# Refining a minibinder against a Kribbella DUF402 protein

The target is a DUF402 domain-containing protein from Kribbella, possibly a single domain of it, and the binder is a 91-residue minibinder.

Target sequence: MGPGGPGEHAVHLAPRDGWWFATWRPGGLLVADVSTPPEFADDEWTYVDLELDPYRRPDGTVGTEDWDELAEAHAAGLINDHEYGAAVEAAHTLEMQFSQGTEPFGTTGWTRLSEAIALGLPPLTSFGDRPVS

Starting binder: QALIPLNDGTDAEVRIRYDDEAGEYWPSILLRDPDGNLIEIRAAGSTDLDDVKAAVRRWLSRYLDGDDADADALLDFYLDPETNRLRAEVV

Predicted structure:
Amino acid sequence: MGPGGPGEHAVHLAPRDGWWFATWRPGGLLVADVSTPPEFADDEWTYVDLELDPYRRPDGTVGTEDWDELAEAHAAGLINDHEYGAAVEAAHTLEMQFSQGTEPFGTTGWTRLSEAIALGLPPLTSFGDRPVS
Amino acid sequence: QALIPLNDGTDAEVRIRYDDEAGEYWPSILLRDPDGNLIEIRAAGSTDLDDVKAAVRRWLSRYLDGDDADADALLDFYLDPETNRLRAEVV
């Protein structure tokens, strides 16, 4: 999100036990950062990005970006064997869940995004006329 | 740092941050669901604090006990002196 405040409606989700951080964005994009387990403190999310970005696009396309960046970071010793294994497993699991619409990715996150939009006052039509709400 | 138990089994923490540089109030709601997930509902800010409070109250009224719950009567906003942020609690 932008500096100095949200600037844009979003929903973020961190699992209790998981190596990923998910974001739902207006326009229908669902994207995750594969990461060390996220923490929330002082209104800030903190985690180490482990390169992979699984996604579900508004057209339903599922994929993962940056497999080569993960491989390079691992080869360079910047990501250890445990982190590498956790990252690969998280990305594959998330791709499956995004494709199948497993909760919370199927409906819960989108419902919460609708609530974020309802909290925003007023919605700015100048950001686009896309059917998000 | 009051947690507000919602009727769907989640616990909510409401935050309204004032950004001195932007002159805006930004609401966010942090939910703790029964599975242990943390969910942040983040919304665009406004210069009018009363509008932000009203939006938060309207949102909460959907999840508080009683079909006739009045969020205005059930919520109190206070300044948390440690963080300089508005928090909400059920009265």

The site on the target includes an exposed strand from A10 to A14 with its flanking loops, a patch formed by F40, D43 and W45, and a helix bearing R112, E115, A116 and L119. The binder's fourth strand pairs with that exposed strand, and its third strand and first helix add side-chain contacts.

Every structure and binding effect described here is computed rather than measured. Each round makes replacements in the working design, the best binder so far, and is compared with it.

## Round 1: D19N + A22D

Mutant D19N + A22D is predicted to preserve binding. Neither binder position has a steady target contact beforehand. Afterward, N19 only grazes target P6 and D22 remains clear, so moving a negative charge between them probably matters little. The working design is unchanged.

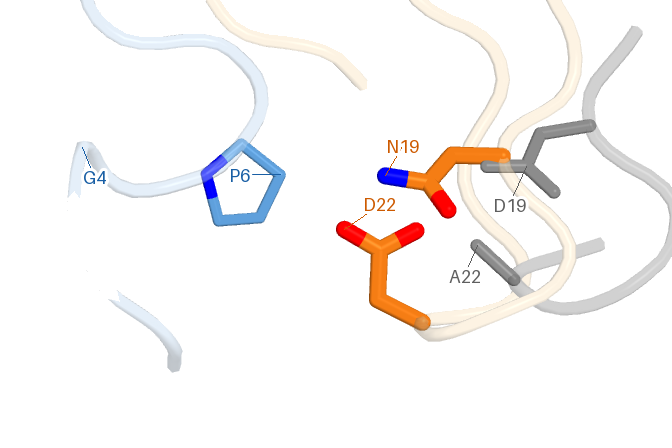
D19N + A22D near target G4 and P6, with old side chains in gray, new ones in orange and target residues in blue. Here and below, any dashes link polar atoms that lie close in one sampled model; only those that persist from model to model count as bonds in the text.

## Round 2: E40N + A55E

Modelling E40N + A55E suggests poorer binding. Binder E40 lies against target H12 and W45 and hydrogen-bonds to W45. The shorter asparagine keeps only the backbone bond to H12, and binder L30 also loses W45.

E55 retains the alanine's contacts with target L119 and L121, but puts a charge beside nonpolar groups. Either replacement could be costly, and neither is kept.

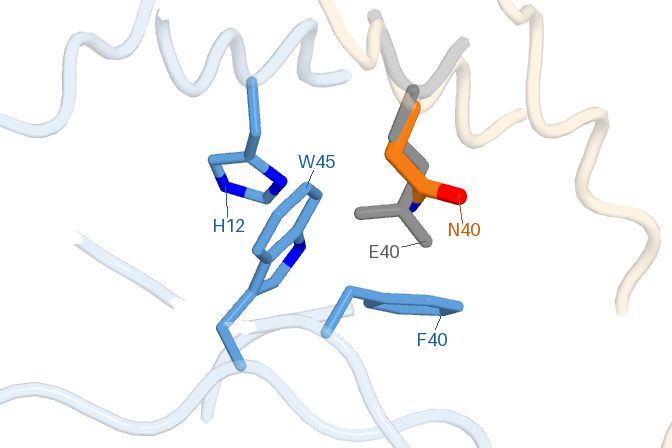
E40N with target H12, F40 and W45.

## Round 3: D19L + R58L

For D19L + R58L, predicted binding is about level with the working design. Binder position 19 stays out of contact, while L58 gives up the arginine's faint touch on target A118 and L121. Hydrophobic side chains presumably offer little without a surface to cover. Binder R42 picks up target H12, but the pair is not adopted.

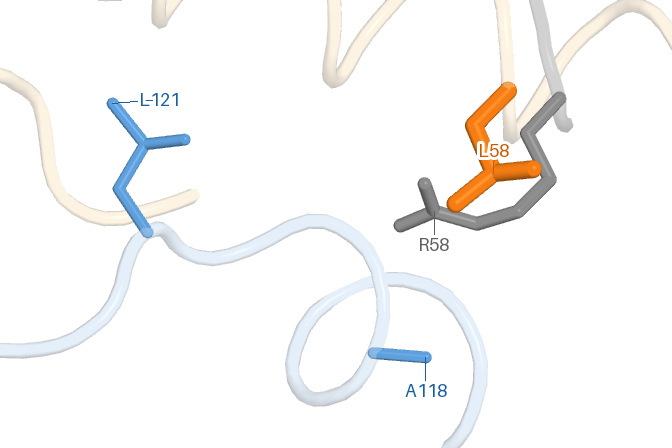
R58L with target A118 and L121.

## Round 4: L31D + A43R

Under L31D + A43R, modelled binding is far worse. In the working design, binder L31 rests against target R112 and binder A43 against target L119. The variant has no reliable pose, so its contacts cannot be read. Charging two nonpolar contact points, and greatly enlarging one, may spoil the fit. Both replacements are dropped.

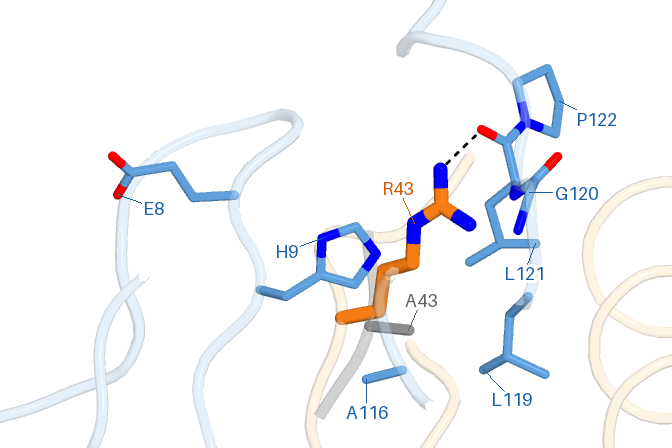
A43R with target H9, A116, L119 and nearby residues.

## Round 5: Y18I + A44T

Mutant Y18I + A44T shows enhanced binding in the prediction. Binder A44 only skims the target, whereas T44 settles against target G7, E8 and H9, with hydrogen bonds involving H9 and the backbone of L121. Threonine adds a methyl and a hydroxyl, which seem to suit this partly polar space between loops.

Binder P27, L38 and R42 also gain contact with target L119, F40 and H12, respectively. Binder position 18 has no steady contact either way, making T44 the likelier contributor, although it is not tested alone. Both replacements enter the working design.

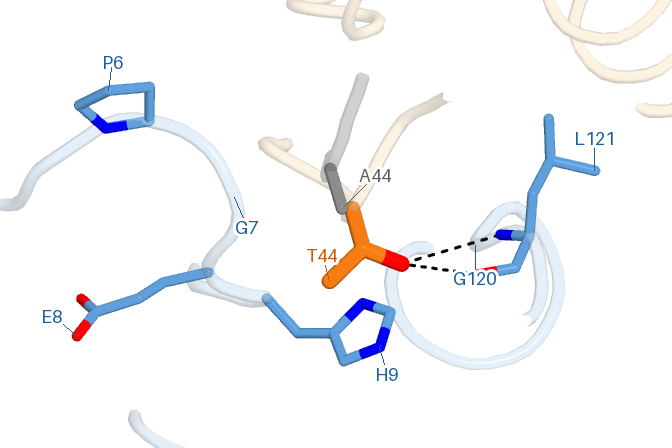
A44T with target G7, E8, H9 and L121.

## Round 6: N37Q + L38F

Modelling N37Q + L38F points to much poorer binding. Binder Q37 keeps the contact with target L13. F38 retains the backbone bond to target A14 and touches W45, but loses target F40. Binder L30 and E40 both let go of W45, suggesting that the rigid ring disturbs its neighbors' fit. The pair is discarded.

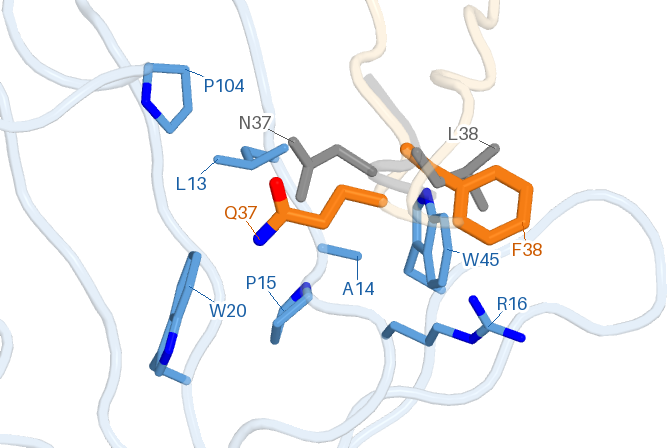
N37Q + L38F with target L13, A14, R16 and W45.

## Round 7: L30M + D35A

With L30M + D35A, predicted binding persists essentially unchanged. Binder M30 covers target F40 and W45 as leucine does, a reasonable result for a nonpolar side chain of similar size. A35 loses the backbone hydrogen bond that D35 makes with target R16, so that bond appears dispensable here. The working design stays as it is.

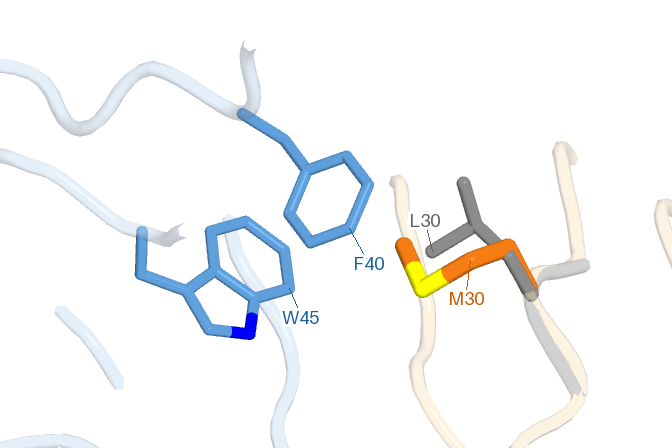
L30M with target F40 and W45.

## Round 8: D35W + T83I

Under D35W + T83I, computed binding is far worse. Binder W35 only brushes target R16, and I83 loses the threonine's contact with target D43. The pose shifts: new contacts form, but binder L30 and E40 no longer pack on target W45.

Since round 7 tolerates losing the R16 bond, tryptophan's bulk or the change at position 83 is a likelier cause. Neither is carried forward.

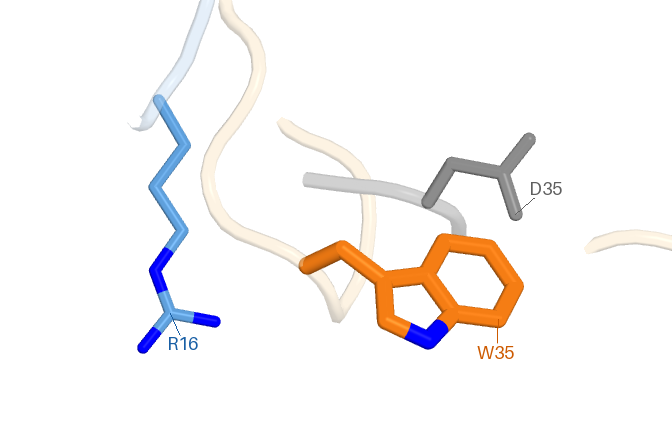
D35W with target R16.

## Round 9: P27R + L38M

Mutant P27R + L38M has diminished predicted binding. Binder R27 trades proline's nonpolar contact with target L119 for a hydrogen bond to its backbone. M38 keeps target A14 and W45 but, like phenylalanine earlier, misses target F40. Packing against target H9, H12 and L13 also thins. The new hydrogen bonds apparently fail to compensate, and the pair is set aside.

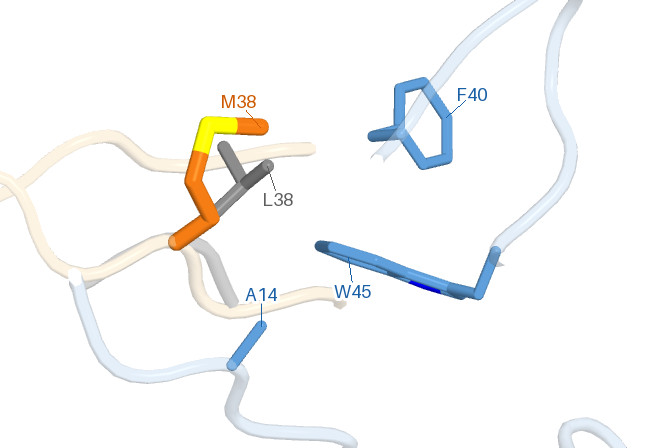
L38M with target A14, F40 and W45.

## Round 10: P27E + R87L

Modelling P27E + R87L suggests weaker binding. Binder E27 hardly reaches target L119, so neither charge tried here reproduces proline's packing. L87 cannot form the arginine's salt bridge with target D43, and the bridge from binder R85 disappears too. Lost packing and lost charge pairing may both contribute. The working design keeps P27 and R87.

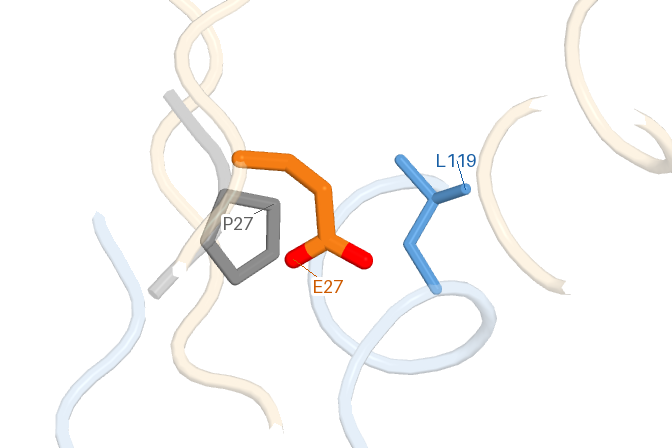
P27E with target L119.

## Round 11: G36S + E40L

For G36S + E40L, predicted binding deteriorates sharply. Binder S36 loses glycine's slight contact with target P15 and R16. L40 only skims target A10 and V11, giving up both W45 and the backbone bond to H12.

Leucine's side chain cannot hydrogen-bond to tryptophan, and losing this anchor may loosen the strand pairing. Serine could also strain a backbone shape suited to glycine. Both are rejected.

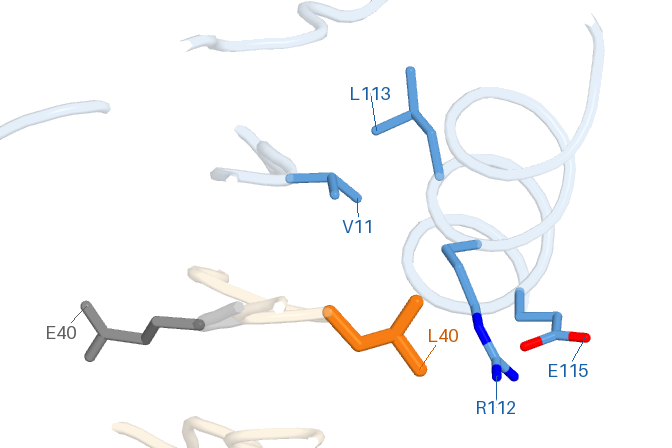
E40L, with the old binder laid onto the new pose, shown with target V11, R112, L113 and E115.

## Round 12: D8W + S46W

Under D8W + S46W, binding is expected to be worse. Binder W46 packs against target G120 and L121, where serine has little contact. However, W8 forfeits the salt bridge to target R112, and binder L31 and Y63 lose that arginine too. The added surface seems not to repay the disruption around R112, and the pair is dropped.

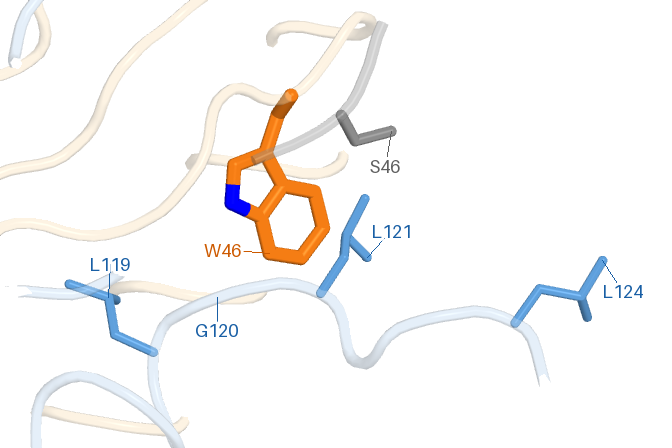
S46W with target L119, G120, L121 and L124.

## Round 13: N37Q + E40P

Mutant N37Q + E40P is predicted to bind far more weakly. The binder takes a different pose, with Q37 away from target L13 and P40 against target T46 and Y47. Proline lacks the backbone NH used in strand pairing, which plausibly explains the lost bond to target H12. Like asparagine and leucine, it also fails to hold W45. Neither replacement is retained.

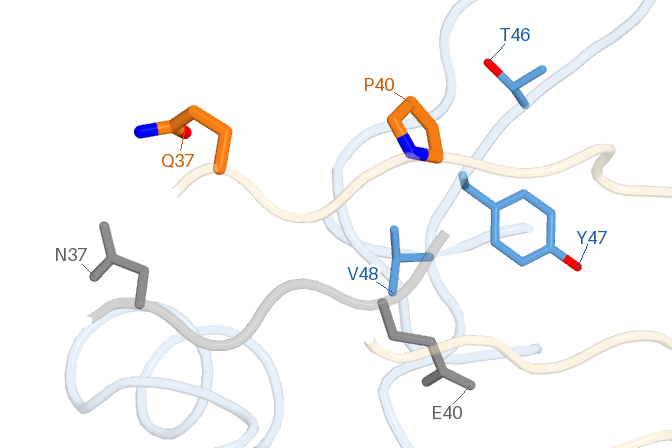
N37Q + E40P, with the old binder laid onto the new pose, shown with target T46, Y47 and V48.

## Round 14: L31D + P34A

Modelling L31D + P34A indicates much poorer binding. Binder D31 forms a salt bridge with target R112, but binder D8 loses its own, so the arginine merely changes partners. Leucine's packing is gone, and binder L30 leaves target W45. A34 gives up only a faint touch on target R16.

Together with round 4, this suggests that position 31 needs nonpolar bulk more than a complementary charge. The working design is unchanged.

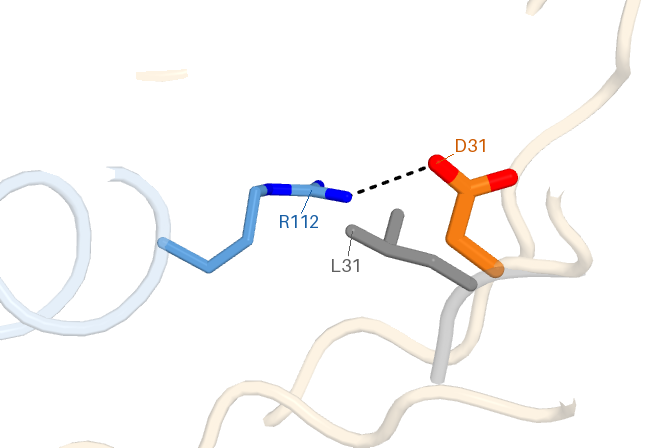
L31D with target R112.

## Round 15: D19S + A43P

With D19S + A43P, predicted binding falls steeply. Binder position 19 remains out of contact and has tolerated other replacements, so suspicion falls on P43. It loses alanine's packing on target L119 and only grazes H9, A116 and G120. Binder P27 and L30 lose packing too, perhaps because proline constrains the loop just after the pairing strand. The pair is discarded.

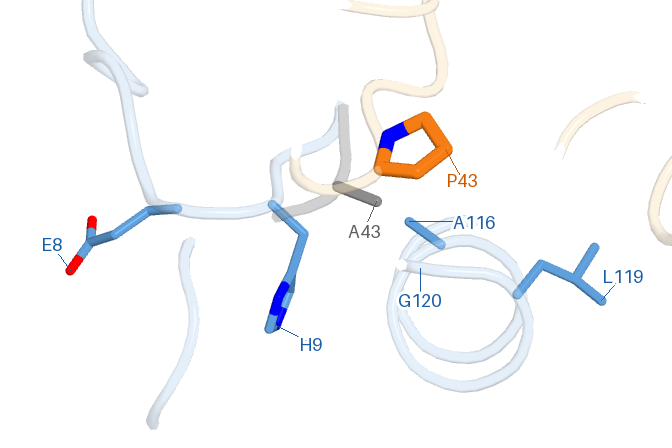
A43P with target H9, A116, L119 and G120.

## Round 16: R15I + R42K

Under R15I + R42K, modelled binding is better. Binder I15 exchanges a salt bridge with target D43 for packing against target F40 and D43. K42 preserves arginine's backbone bond to target A10 and its contact with H12.

Binder I29 and A55 gain contact with target L119, and W59 with target E115, while a few contacts lapse, including binder L38 with target F40. Isoleucine may suit the aromatic patch, with binder R85 and R87 still pairing with D43, but the replacements cannot be credited separately. Both join the working design.

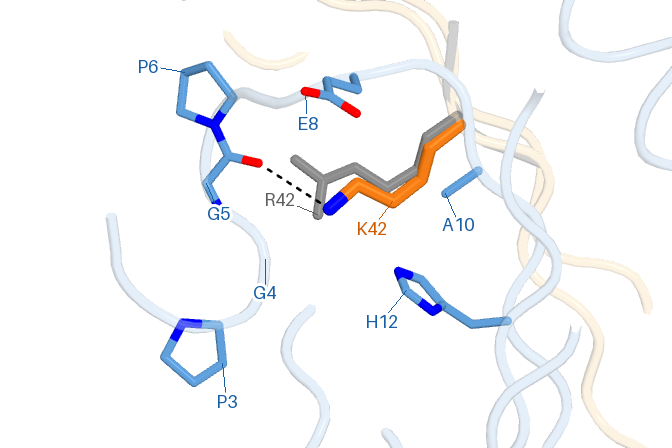
R42K with target P6, E8, A10 and H12.

## Round 17: I41W + K42T

Mutant I41W + K42T has greatly diminished predicted binding. Binder W41 keeps target A116 but swaps R112 for L119, which binder A43 then loses. T42 maintains the backbone bond to target A10 but no longer packs on H12. Tryptophan may crowd the target helix, and threonine may lack the reach of lysine or arginine. Neither is kept.

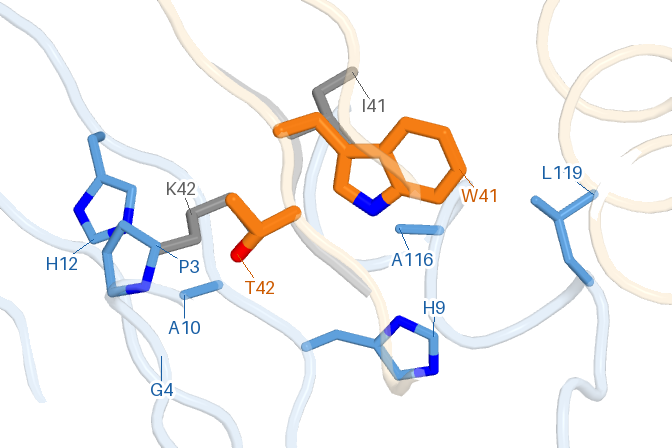
I41W + K42T with target A10, H12, A116 and L119.

## Round 18: W26Y + Y63Q

Modelling W26Y + Y63Q suggests little change in binding. Binder Y26 sits more closely against target P6, while Q63 loses tyrosine's hydrogen bond to target E115. Binder W59 gains target L119, but bonds from binder T44 and R85 lapse. These changes may offset one another or simply be minor. The working design stands.

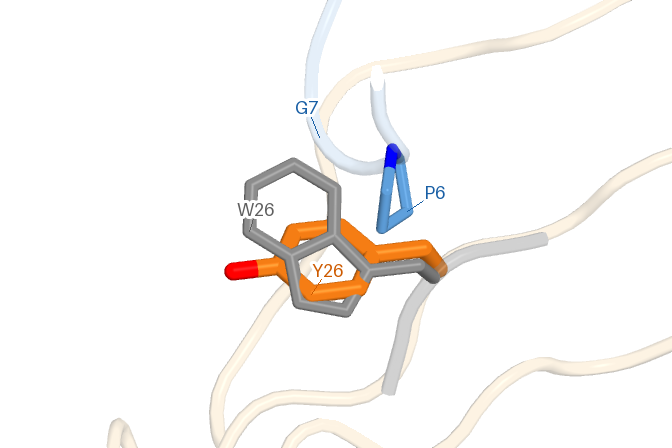
W26Y with target P6 and G7.

## The final design

The best design is the one from round 16, carrying R15I + Y18I + R42K + A44T. It has a confidently modelled interface and is predicted to bind far better than the start.

Final binder: QALIPLNDGTDAEVIIRIDDEAGEYWPSILLRDPDGNLIEIKATGSTDLDDVKAAVRRWLSRYLDGDDADADALLDFYLDPETNRLRAEVV

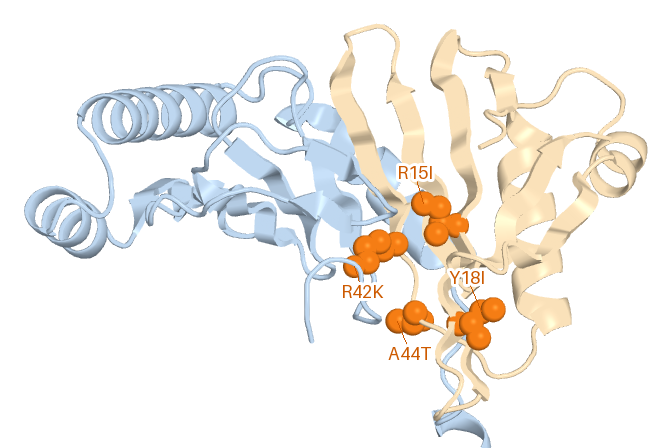
The final complex, with the target in pale blue, the binder in pale orange and side chains that differ from the start as orange spheres.

## What this target wants

The predictions favor an intact pairing strand, with binder L38, E40 and K42 making backbone bonds to target A14, H12 and A10. Along it, they favor leucine at 38, glutamate at 40 to engage target W45, isoleucine at 41 against the target helix, and a long side chain at 42 to reach H12. Alanine at binder position 43 and threonine at 44 suit the adjoining loop.

Around the strand, the models prefer moderately sized nonpolar groups on the binder: isoleucine at 15 and leucine or methionine at 30 against target F40, proline at 27 near target L119, and leucine at 31 against target R112. Binder R85 and R87 complement target D43, and D8 is best retained near R112. Binder positions 19, 22 and 58 appear permissive.

Because the replacements come in pairs, these preferences remain inferences. The predictions argue against proline at binder positions 40 and 43, large rings at 35, 38 and 41, and charges at nonpolar contact points. They give little reward to a new contact that comes at the expense of the strand pairing or the packing around target W45 and R112.